Substitutions in an antibody Fv designed against an ArnR1-like protein

The target is an ArnR1-like winged helix-turn-helix domain-containing protein.

Target sequence: MLTELDKAVLFTIYKRANKSKKAHFSIEFICKGFPTNQHGFIKRSVEKLRKIGLLYIKPHPSGRSYGLTDEGWELARKLEEKCKTKL

Starting Fv, numbered sequentially along each chain: VH: EVQLVESGAEVKKPGSSVKVSCMASGGTFSDYRYSWVRQAPGQGLEWMGGIVPILGTANYAQKFQGRVTITADASTSTVYMELSSLRSEDTAVYYCARSLDGDGRPGNRYGMAVWGQGTTVTVSS VL: QSALTQPASLSGSPGQSITISCSGSSSDVGRLDYVSWYQQHPGKAPKLIIYDVSKRPSGVSDRLSGSKSGTTASLTISGLQAEDEADYYCSSKAKPFIIVFGGGTKLTVL

Here is the predicted structure of the unmutated complex.
Amino acid sequence: MLTELDKAVLFTIYKRANKSKKAHFSIEFICKGFPTNQHGFIKRSVEKLRKIGLLYIKPHPSGRSYGLTDEGWELARKLEEKCKTKL
Amino acid sequence: EVQLVESGAEVKKPGSSVKVSCMASGGTFSDYRYSWVRQAPGQGLEWMGGIVPILGTANYAQKFQGRVTITADASTSTVYMELSSLRSEDTAVYYCARSLDGDGRPGNRYGMAVWGQGTTVTVSS
Amino acid sequence: QSALTQPASLSGSPGQSITISCSGSSSDVGRLDYVSWYQQHPGKAPKLIIYDVSKRPSGVSDRLSGSKSGTTASLTISGLQAEDEADYYCSSKAKPFIIVFGGGTKLTVL
């Protein structure tokens, strides 16, 4: 099951991508905006989201970058829709 | 050795509903994709919908949206498909199918590697 | 209606090769994302023979191969045998989480 942290991480990447489907971010950038004591949990969540097919890895000379797969975009969009409906 | 065992054959009247179960044995349950595929007599395969239990979401083919509900119960390793407002055209064999393992590649979830034996649903007046 | 077009039937002689096509429109399925192929003998459940365009599951003969070019995926069966006589279906991702099947091809081995 996706935890609330997993959903928050996915949604953070989704919002920072700002509708750019080619956007990708380092793990350090993804961790920005979360308390430092949570960064270990964020890193594990990013790997979980990659393993289940919501994120993909784009290799970079300075390290890994992560982008949303089509499935990642669709799930994040559905989470956003549910939030708007409740309001 | 993963197996999918479906519930037994059903005879239903038009306007009623049917709920078919699919119990998975072997391996982890939540990380696979489970699909429901039907085949009317003499006809081709028709994908109805699917669920990835770890994602907590089900997705449906447009034709079945509003009539089909797919759910999963991780405690029993069972996937369900319920089809409502049955018509004679819904007479078919209903298969459940499981993806290859969920190793982070979407392609592994778009193939249906393990199949149940099929459940015959007959809708007649 | 199927967005993936297959020939309704094909035939071949034992020992020869045959290729079954699966063509997508230029809309949802024209990219042929994650094409799979299934073999179905009469009265049996379908069997996955190719996934992700060209990959074979364990236990599937190397006489069967998959490829794609442009908007067409292909299943090639070499060294045809009587056991290859079956119905064959392609499938593809249509949208995230959505699968569509082709109409199927009946292969006869003469």

The structures are computer models, and every effect on binding is estimated from them without any experimental test.

The first round makes heavy-chain I54V, in CDR-H2, which is predicted to leave binding about the same. The isoleucine rests against M1 at the target's N-terminus and forms a backbone-to-backbone hydrogen bond with target L2. Valine, also branched and hydrophobic, does both and touches target I52 as well, so the missing carbon seems to matter little. The starting design remains the current lead.

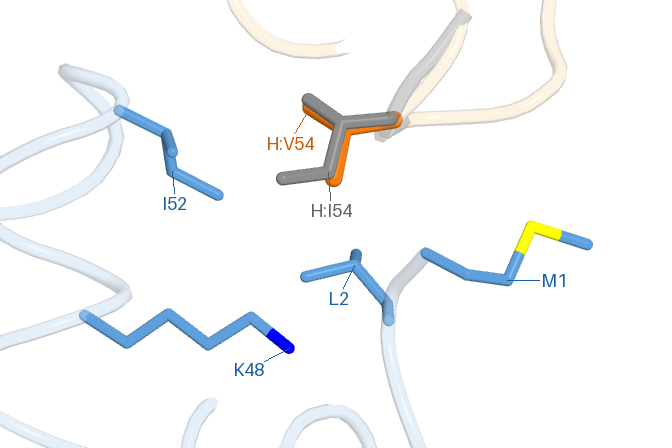
Heavy-chain I54V, with the old side chain in gray, the new one in orange and target M1, L2, K48 and I52 in blue. These views use one predicted model apiece and draw its polar contacts as dashes; the discussion ignores those that don't recur across predictions.

Light-chain P96K, in CDR-L3, is predicted to impair binding severely. The proline lies against D70 and E74 on an acidic target helix. Lysine might seem a natural partner for them, but the variant cannot be placed reliably on the target, so there are no new contacts to interpret. Proline stays.

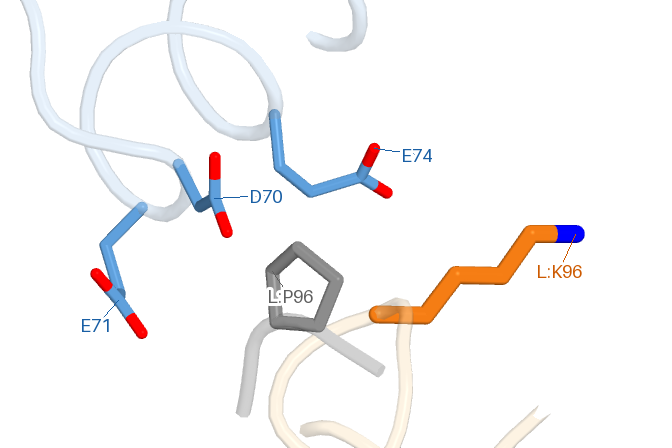
Light-chain P96K, laid onto the earlier design's pose, with target D70, E71 and E74.

At the same position, light-chain P96G also brings a large predicted impairment, again without a trustworthy binding mode. Since a long charged side chain and no side chain both fare badly, I infer that the proline ring itself matters, offering a compact surface to the helix while restraining the loop's backbone. The current lead is unchanged.

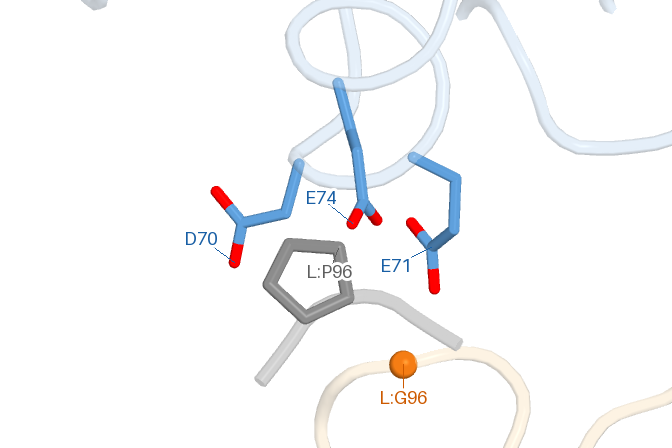
Light-chain P96G with target D70, E71 and E74.

The next round combines heavy-chain P53M in CDR-H2 with R109M and Y110K in CDR-H3, and is predicted to impair binding. Position 53 only grazes target M1 before and after. Heavy-chain R109 had leaned on target I52 and hydrogen-bonded to its backbone, while Y110 had both lain against and hydrogen-bonded to target E71. Neither replacement holds a steady contact. The Fv shifts, and heavy-chain G104 loses its backbone bond to target K51. Loss of the CDR-H3 contacts is a plausible cause, though the substitutions cannot be separated. None is kept.

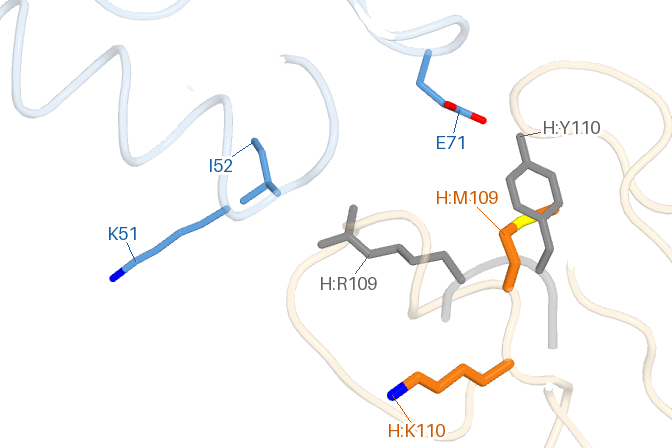
Heavy-chain R109M and Y110K with target K51, I52 and E71.

Together, heavy-chain D31N, G104V and Y110L are predicted to impair binding greatly. In CDR-H1, N31 sits more closely against target I52 than the aspartate did. In CDR-H3, however, V104 gives up glycine's backbone bond to target K51 and merely brushes R50 and I57, while L110, with no polar side-chain group, lets go of target E71. Heavy-chain R109 moves its hydrogen bond from the backbone of target I52 to that of K51, and light-chain F97 gains a backbone hydrogen bond to target E71. Valine may restrict a loop shape that glycine allows, but no single change can be blamed, and all are dropped.

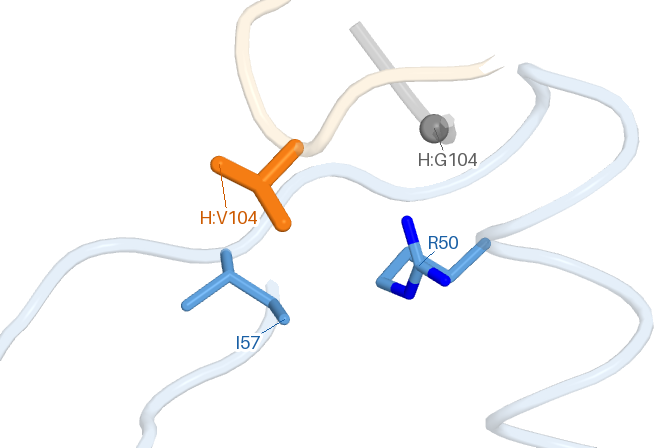
Heavy-chain G104V with target R50 and I57, the old binder laid onto the new pose.

Heavy-chain Y110N, made alone, is predicted to impair binding. Asparagine can donate a hydrogen bond but appears too short here, hardly reaching the target E71 that tyrosine held. The backbone bond between heavy-chain G104 and target K51 goes too. New contacts elsewhere, including a salt bridge from heavy-chain D31 to target K51 and the light-chain F97 bond to target E71, evidently do not compensate. Tyrosine stays.

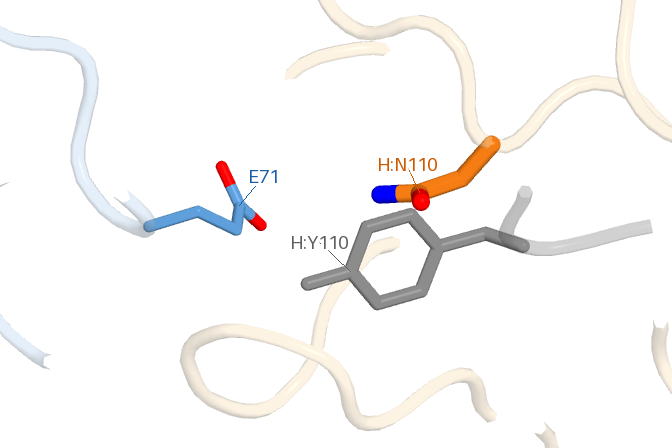
Heavy-chain Y110N with target E71.

With light-chain K93H, in CDR-L3, binding is predicted to be heavily impaired. Lysine forms salt bridges with target D70 and E71, whereas the shorter, mostly neutral histidine manages only a hydrogen bond to D70. Heavy-chain R109 also loses its bond to the backbone of target I52. The acidic helix probably needs a full positive charge at this spot, and the lysine is retained.

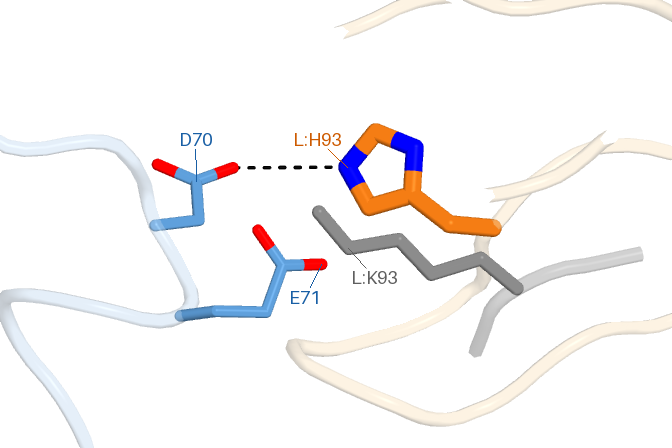
Light-chain K93H with target D70 and E71.

Heavy-chain I54Y is predicted to improve binding. Tyrosine preserves the contact with target M1 and the backbone bond to L2, but its larger side chain also lies against L2, D6, K48 and I52 and hydrogen-bonds to D6. A ring with a polar tip suits this mixture of hydrophobic and charged residues, apparently tying the target's N-terminus to the helix carrying K48. Heavy-chain D31 now forms a salt bridge with target K48 and rests on I52, and heavy-chain R109 bonds to the backbone of target K51. This variant becomes the current lead.

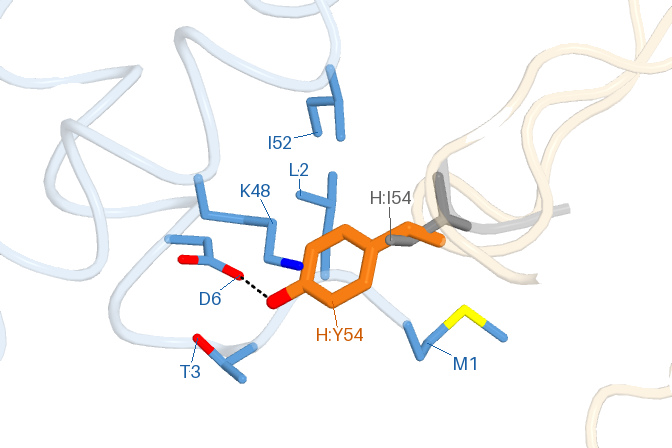
Heavy-chain I54Y with target M1, L2, T3, D6, K48 and I52.

On that background, heavy-chain R109K makes little difference to predicted binding. Like arginine, lysine lays its long side chain against target I52 and hydrogen-bonds to the backbone of K51. Either positive donor seems adequate at this end of the helix. The current lead keeps its arginine.

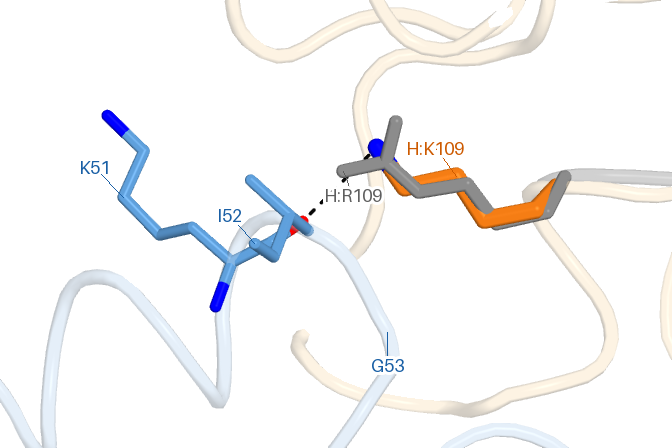
Heavy-chain R109K with target K51, I52 and G53.

Heavy-chain P106G, in CDR-H3, is predicted to be roughly neutral. Both residues only skim target T69. Heavy-chain G104 gains a backbone bond to target I57, on a strand, and heavy-chain D31 settles against target K48, without net benefit. This proline appears far more dispensable than the one in CDR-L3, but the substitution is not carried forward.

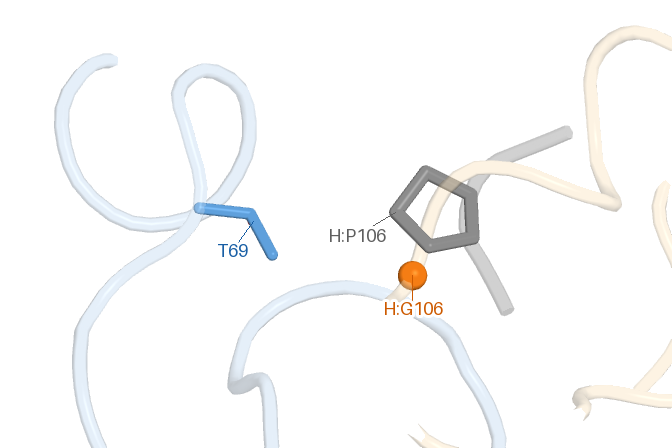
Heavy-chain P106G with target T69.

A round joining heavy-chain Y54K, R109M and Y110F is predicted to impair binding. K54 still touches target M1, K48 and I52 and keeps the backbone bond to L2, but loses D6 despite its opposite charge. M109 and F110 stay against target I52 and E71, respectively, but cannot make their predecessors' side-chain hydrogen bonds. The salt bridge from heavy-chain D31 to target K48 disappears, and light-chain D33 comes close to the like-charged target D70. Shape without the polar contacts seems insufficient, although each substitution's share is unknown. The current lead stands.

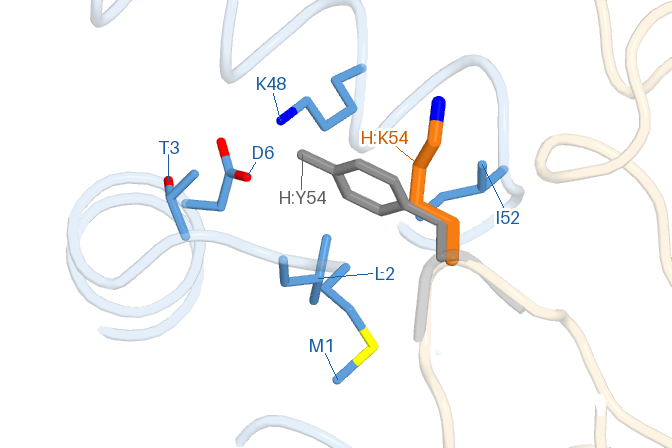
Heavy-chain Y54K with target M1, L2, T3, D6, K48 and I52.

Heavy-chain R33W, G102A and R109K are made together and are predicted to improve binding. In CDR-H1, R33 had no stable contact, whereas tryptophan hydrogen-bonds to the backbone of target I52 and lies against E71. Its broad ring and NH donor let it span two target helices. Position 102, in CDR-H3, has no steady contact before or after, K109 does what arginine did, and heavy-chain D31 slips off target I52. Since R109K alone was neutral, tryptophan is the likeliest contributor, but an effect of alanine on the loop cannot be excluded. All three enter the current lead.

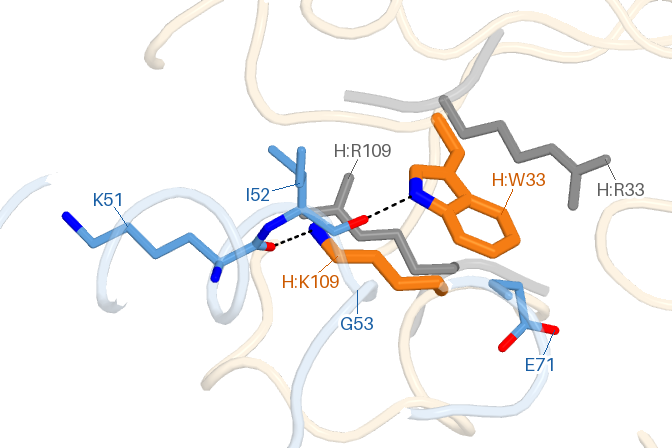
Heavy-chain R109K and R33W with target K51, I52, G53 and E71.

Heavy-chain Y54I restores the starting residue and is predicted to impair binding sharply. Isoleucine keeps the backbone bond to target L2 and touches M1, K48 and I52. It loses tyrosine's packing against L2 and D6 and its hydrogen bonds to D6 and the M1 backbone. The salt bridge between heavy-chain D31 and target K48 goes as well, suggesting that tyrosine helps organize its surroundings. Y54 is kept.

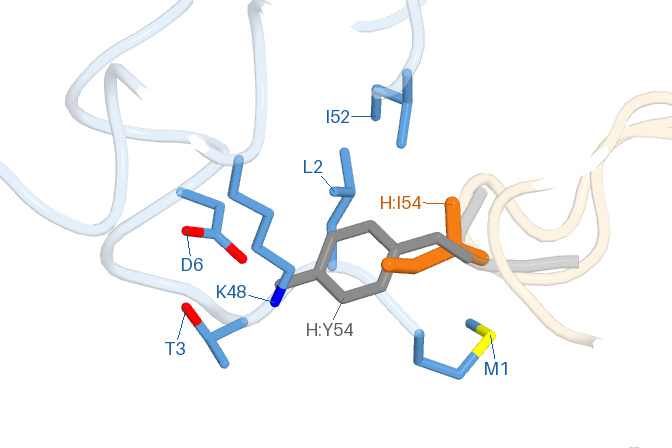
Heavy-chain Y54I with target M1, L2, T3, D6, K48 and I52.

Light-chain P96K, tried on the current lead, gives a severe predicted impairment. Proline here lies against target D70, E71 and E74, and with lysine the model again finds no dependable placement. The heavy-chain gains have not made this position tolerant of lysine, and proline remains.

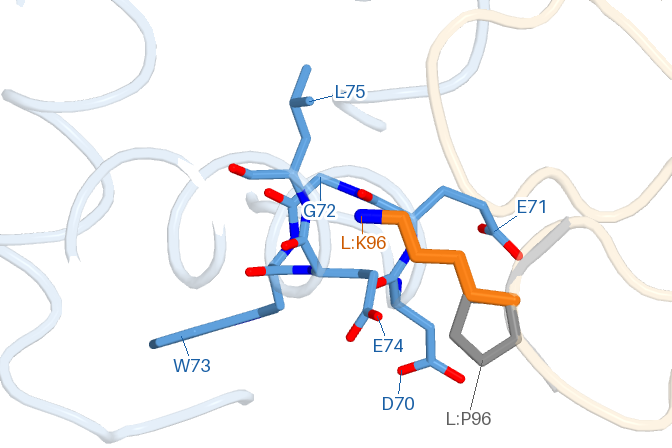
Light-chain P96K, laid onto the earlier design's pose, with target D70, E71, G72, W73, E74 and L75.

Heavy-chain Y110D is predicted to impair binding. Aspartate is short and shares the charge of target E71, which probably explains why it holds no contact where tyrosine made a hydrogen bond. Heavy-chain Y54 also stops packing against target D6, and heavy-chain K109 leaves target I52. A new salt bridge from light-chain R31 to target D70 is among the gains that fail to offset this, so the substitution is discarded.

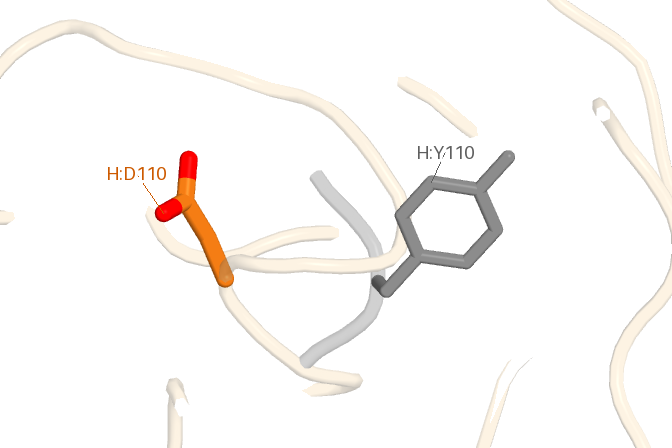
Heavy-chain Y110D, with the old binder laid onto the new pose and no target residue close enough to draw.

Heavy-chain Y110H is predicted to improve binding. Histidine keeps the hydrogen bond to target E71 while giving up tyrosine's packing against it. Light-chain K93 now rests on target D70, and backbone hydrogen bonds form from heavy-chain G104 to target I57 and from light-chain F97 to target E71. Those bonds have also appeared in neutral or poorer variants, so they do not explain the gain by themselves. Perhaps the smaller ring holds the glutamate while letting nearby loops settle closer. This becomes the current lead.

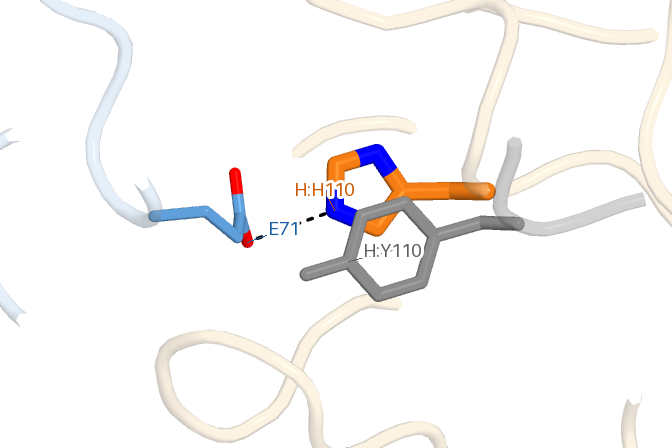
Heavy-chain Y110H with target E71.

Heavy-chain Y54D is predicted to impair binding. Aspartate retains target M1 and the hydrogen bonds to the M1 and L2 backbone, but loses D6, K48, I52 and the packing against L2. Heavy-chain D31 loses its salt bridge to target K48, and heavy-chain L55 leaves target I52. A small acid probably underfills the site and makes a poor neighbor for target D6. Tyrosine stays.

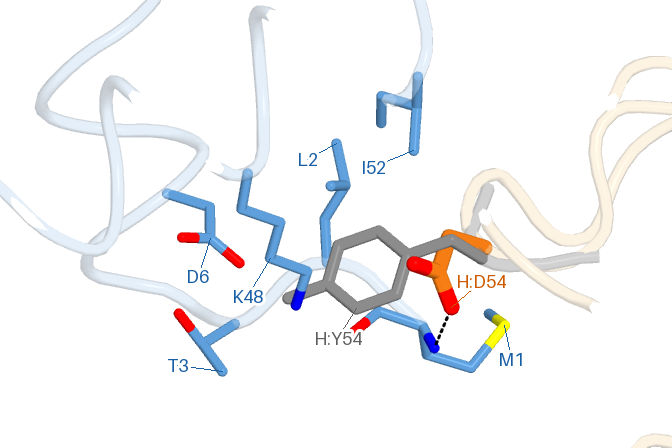
Heavy-chain Y54D with target M1, L2, T3, D6, K48 and I52.

The best design overall carries heavy-chain R33W, I54Y, G102A, R109K and Y110H, with the light chain unchanged. Its interface is modeled with confidence, and it is predicted to bind far better than the starting Fv.

Final sequence: VH: EVQLVESGAEVKKPGSSVKVSCMASGGTFSDYWYSWVRQAPGQGLEWMGGIVPYLGTANYAQKFQGRVTITADASTSTVYMELSSLRSEDTAVYYCARSLDADGRPGNKHGMAVWGQGTTVTVSS VL: QSALTQPASLSGSPGQSITISCSGSSSDVGRLDYVSWYQQHPGKAPKLIIYDVSKRPSGVSDRLSGSKSGTTASLTISGLQAEDEADYYCSSKAKPFIIVFGGGTKLTVL

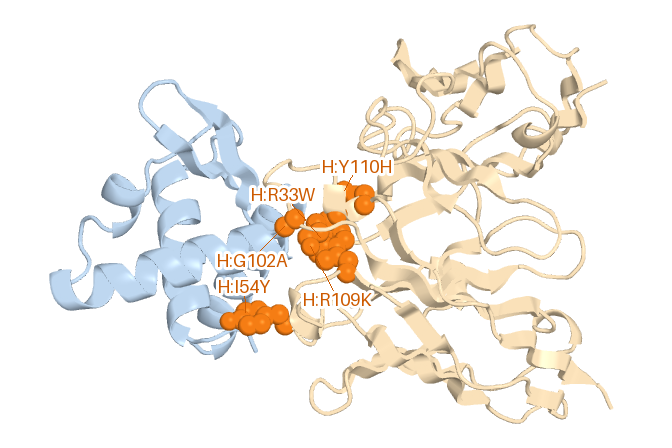
The whole final complex, with the target in pale blue, the binder in pale orange and side chains that differ from the start as orange spheres.

Against the target's N-terminus and K48 helix, the predictions favor tyrosine at heavy-chain 54, large enough to cover L2, K48 and I52 and able to hydrogen-bond to D6. Beside it, heavy-chain L55 supplies hydrophobic contact and heavy-chain D31 pairs with target K48. The target backbone at K51 and I52 is served by donors: lysine or arginine at heavy-chain 109, and tryptophan at 33, whose benefit is never tested alone. In the final model, heavy-chain A102 touches target K51, and heavy-chain G104 and P106 meet the target strand at I57 and Y56.

Against the acidic helix bearing D70, E71 and E74, the predictions favor lysine at light-chain 93, proline at light-chain 96 with F97 alongside, and a hydrogen-bonding ring at heavy-chain 110, preferably histidine. They argue against shrinking heavy-chain Y54, putting asparagine or aspartate at heavy-chain 110, weakening the charge at light-chain 93, or replacing light-chain P96, even with a residue whose charge complements the target.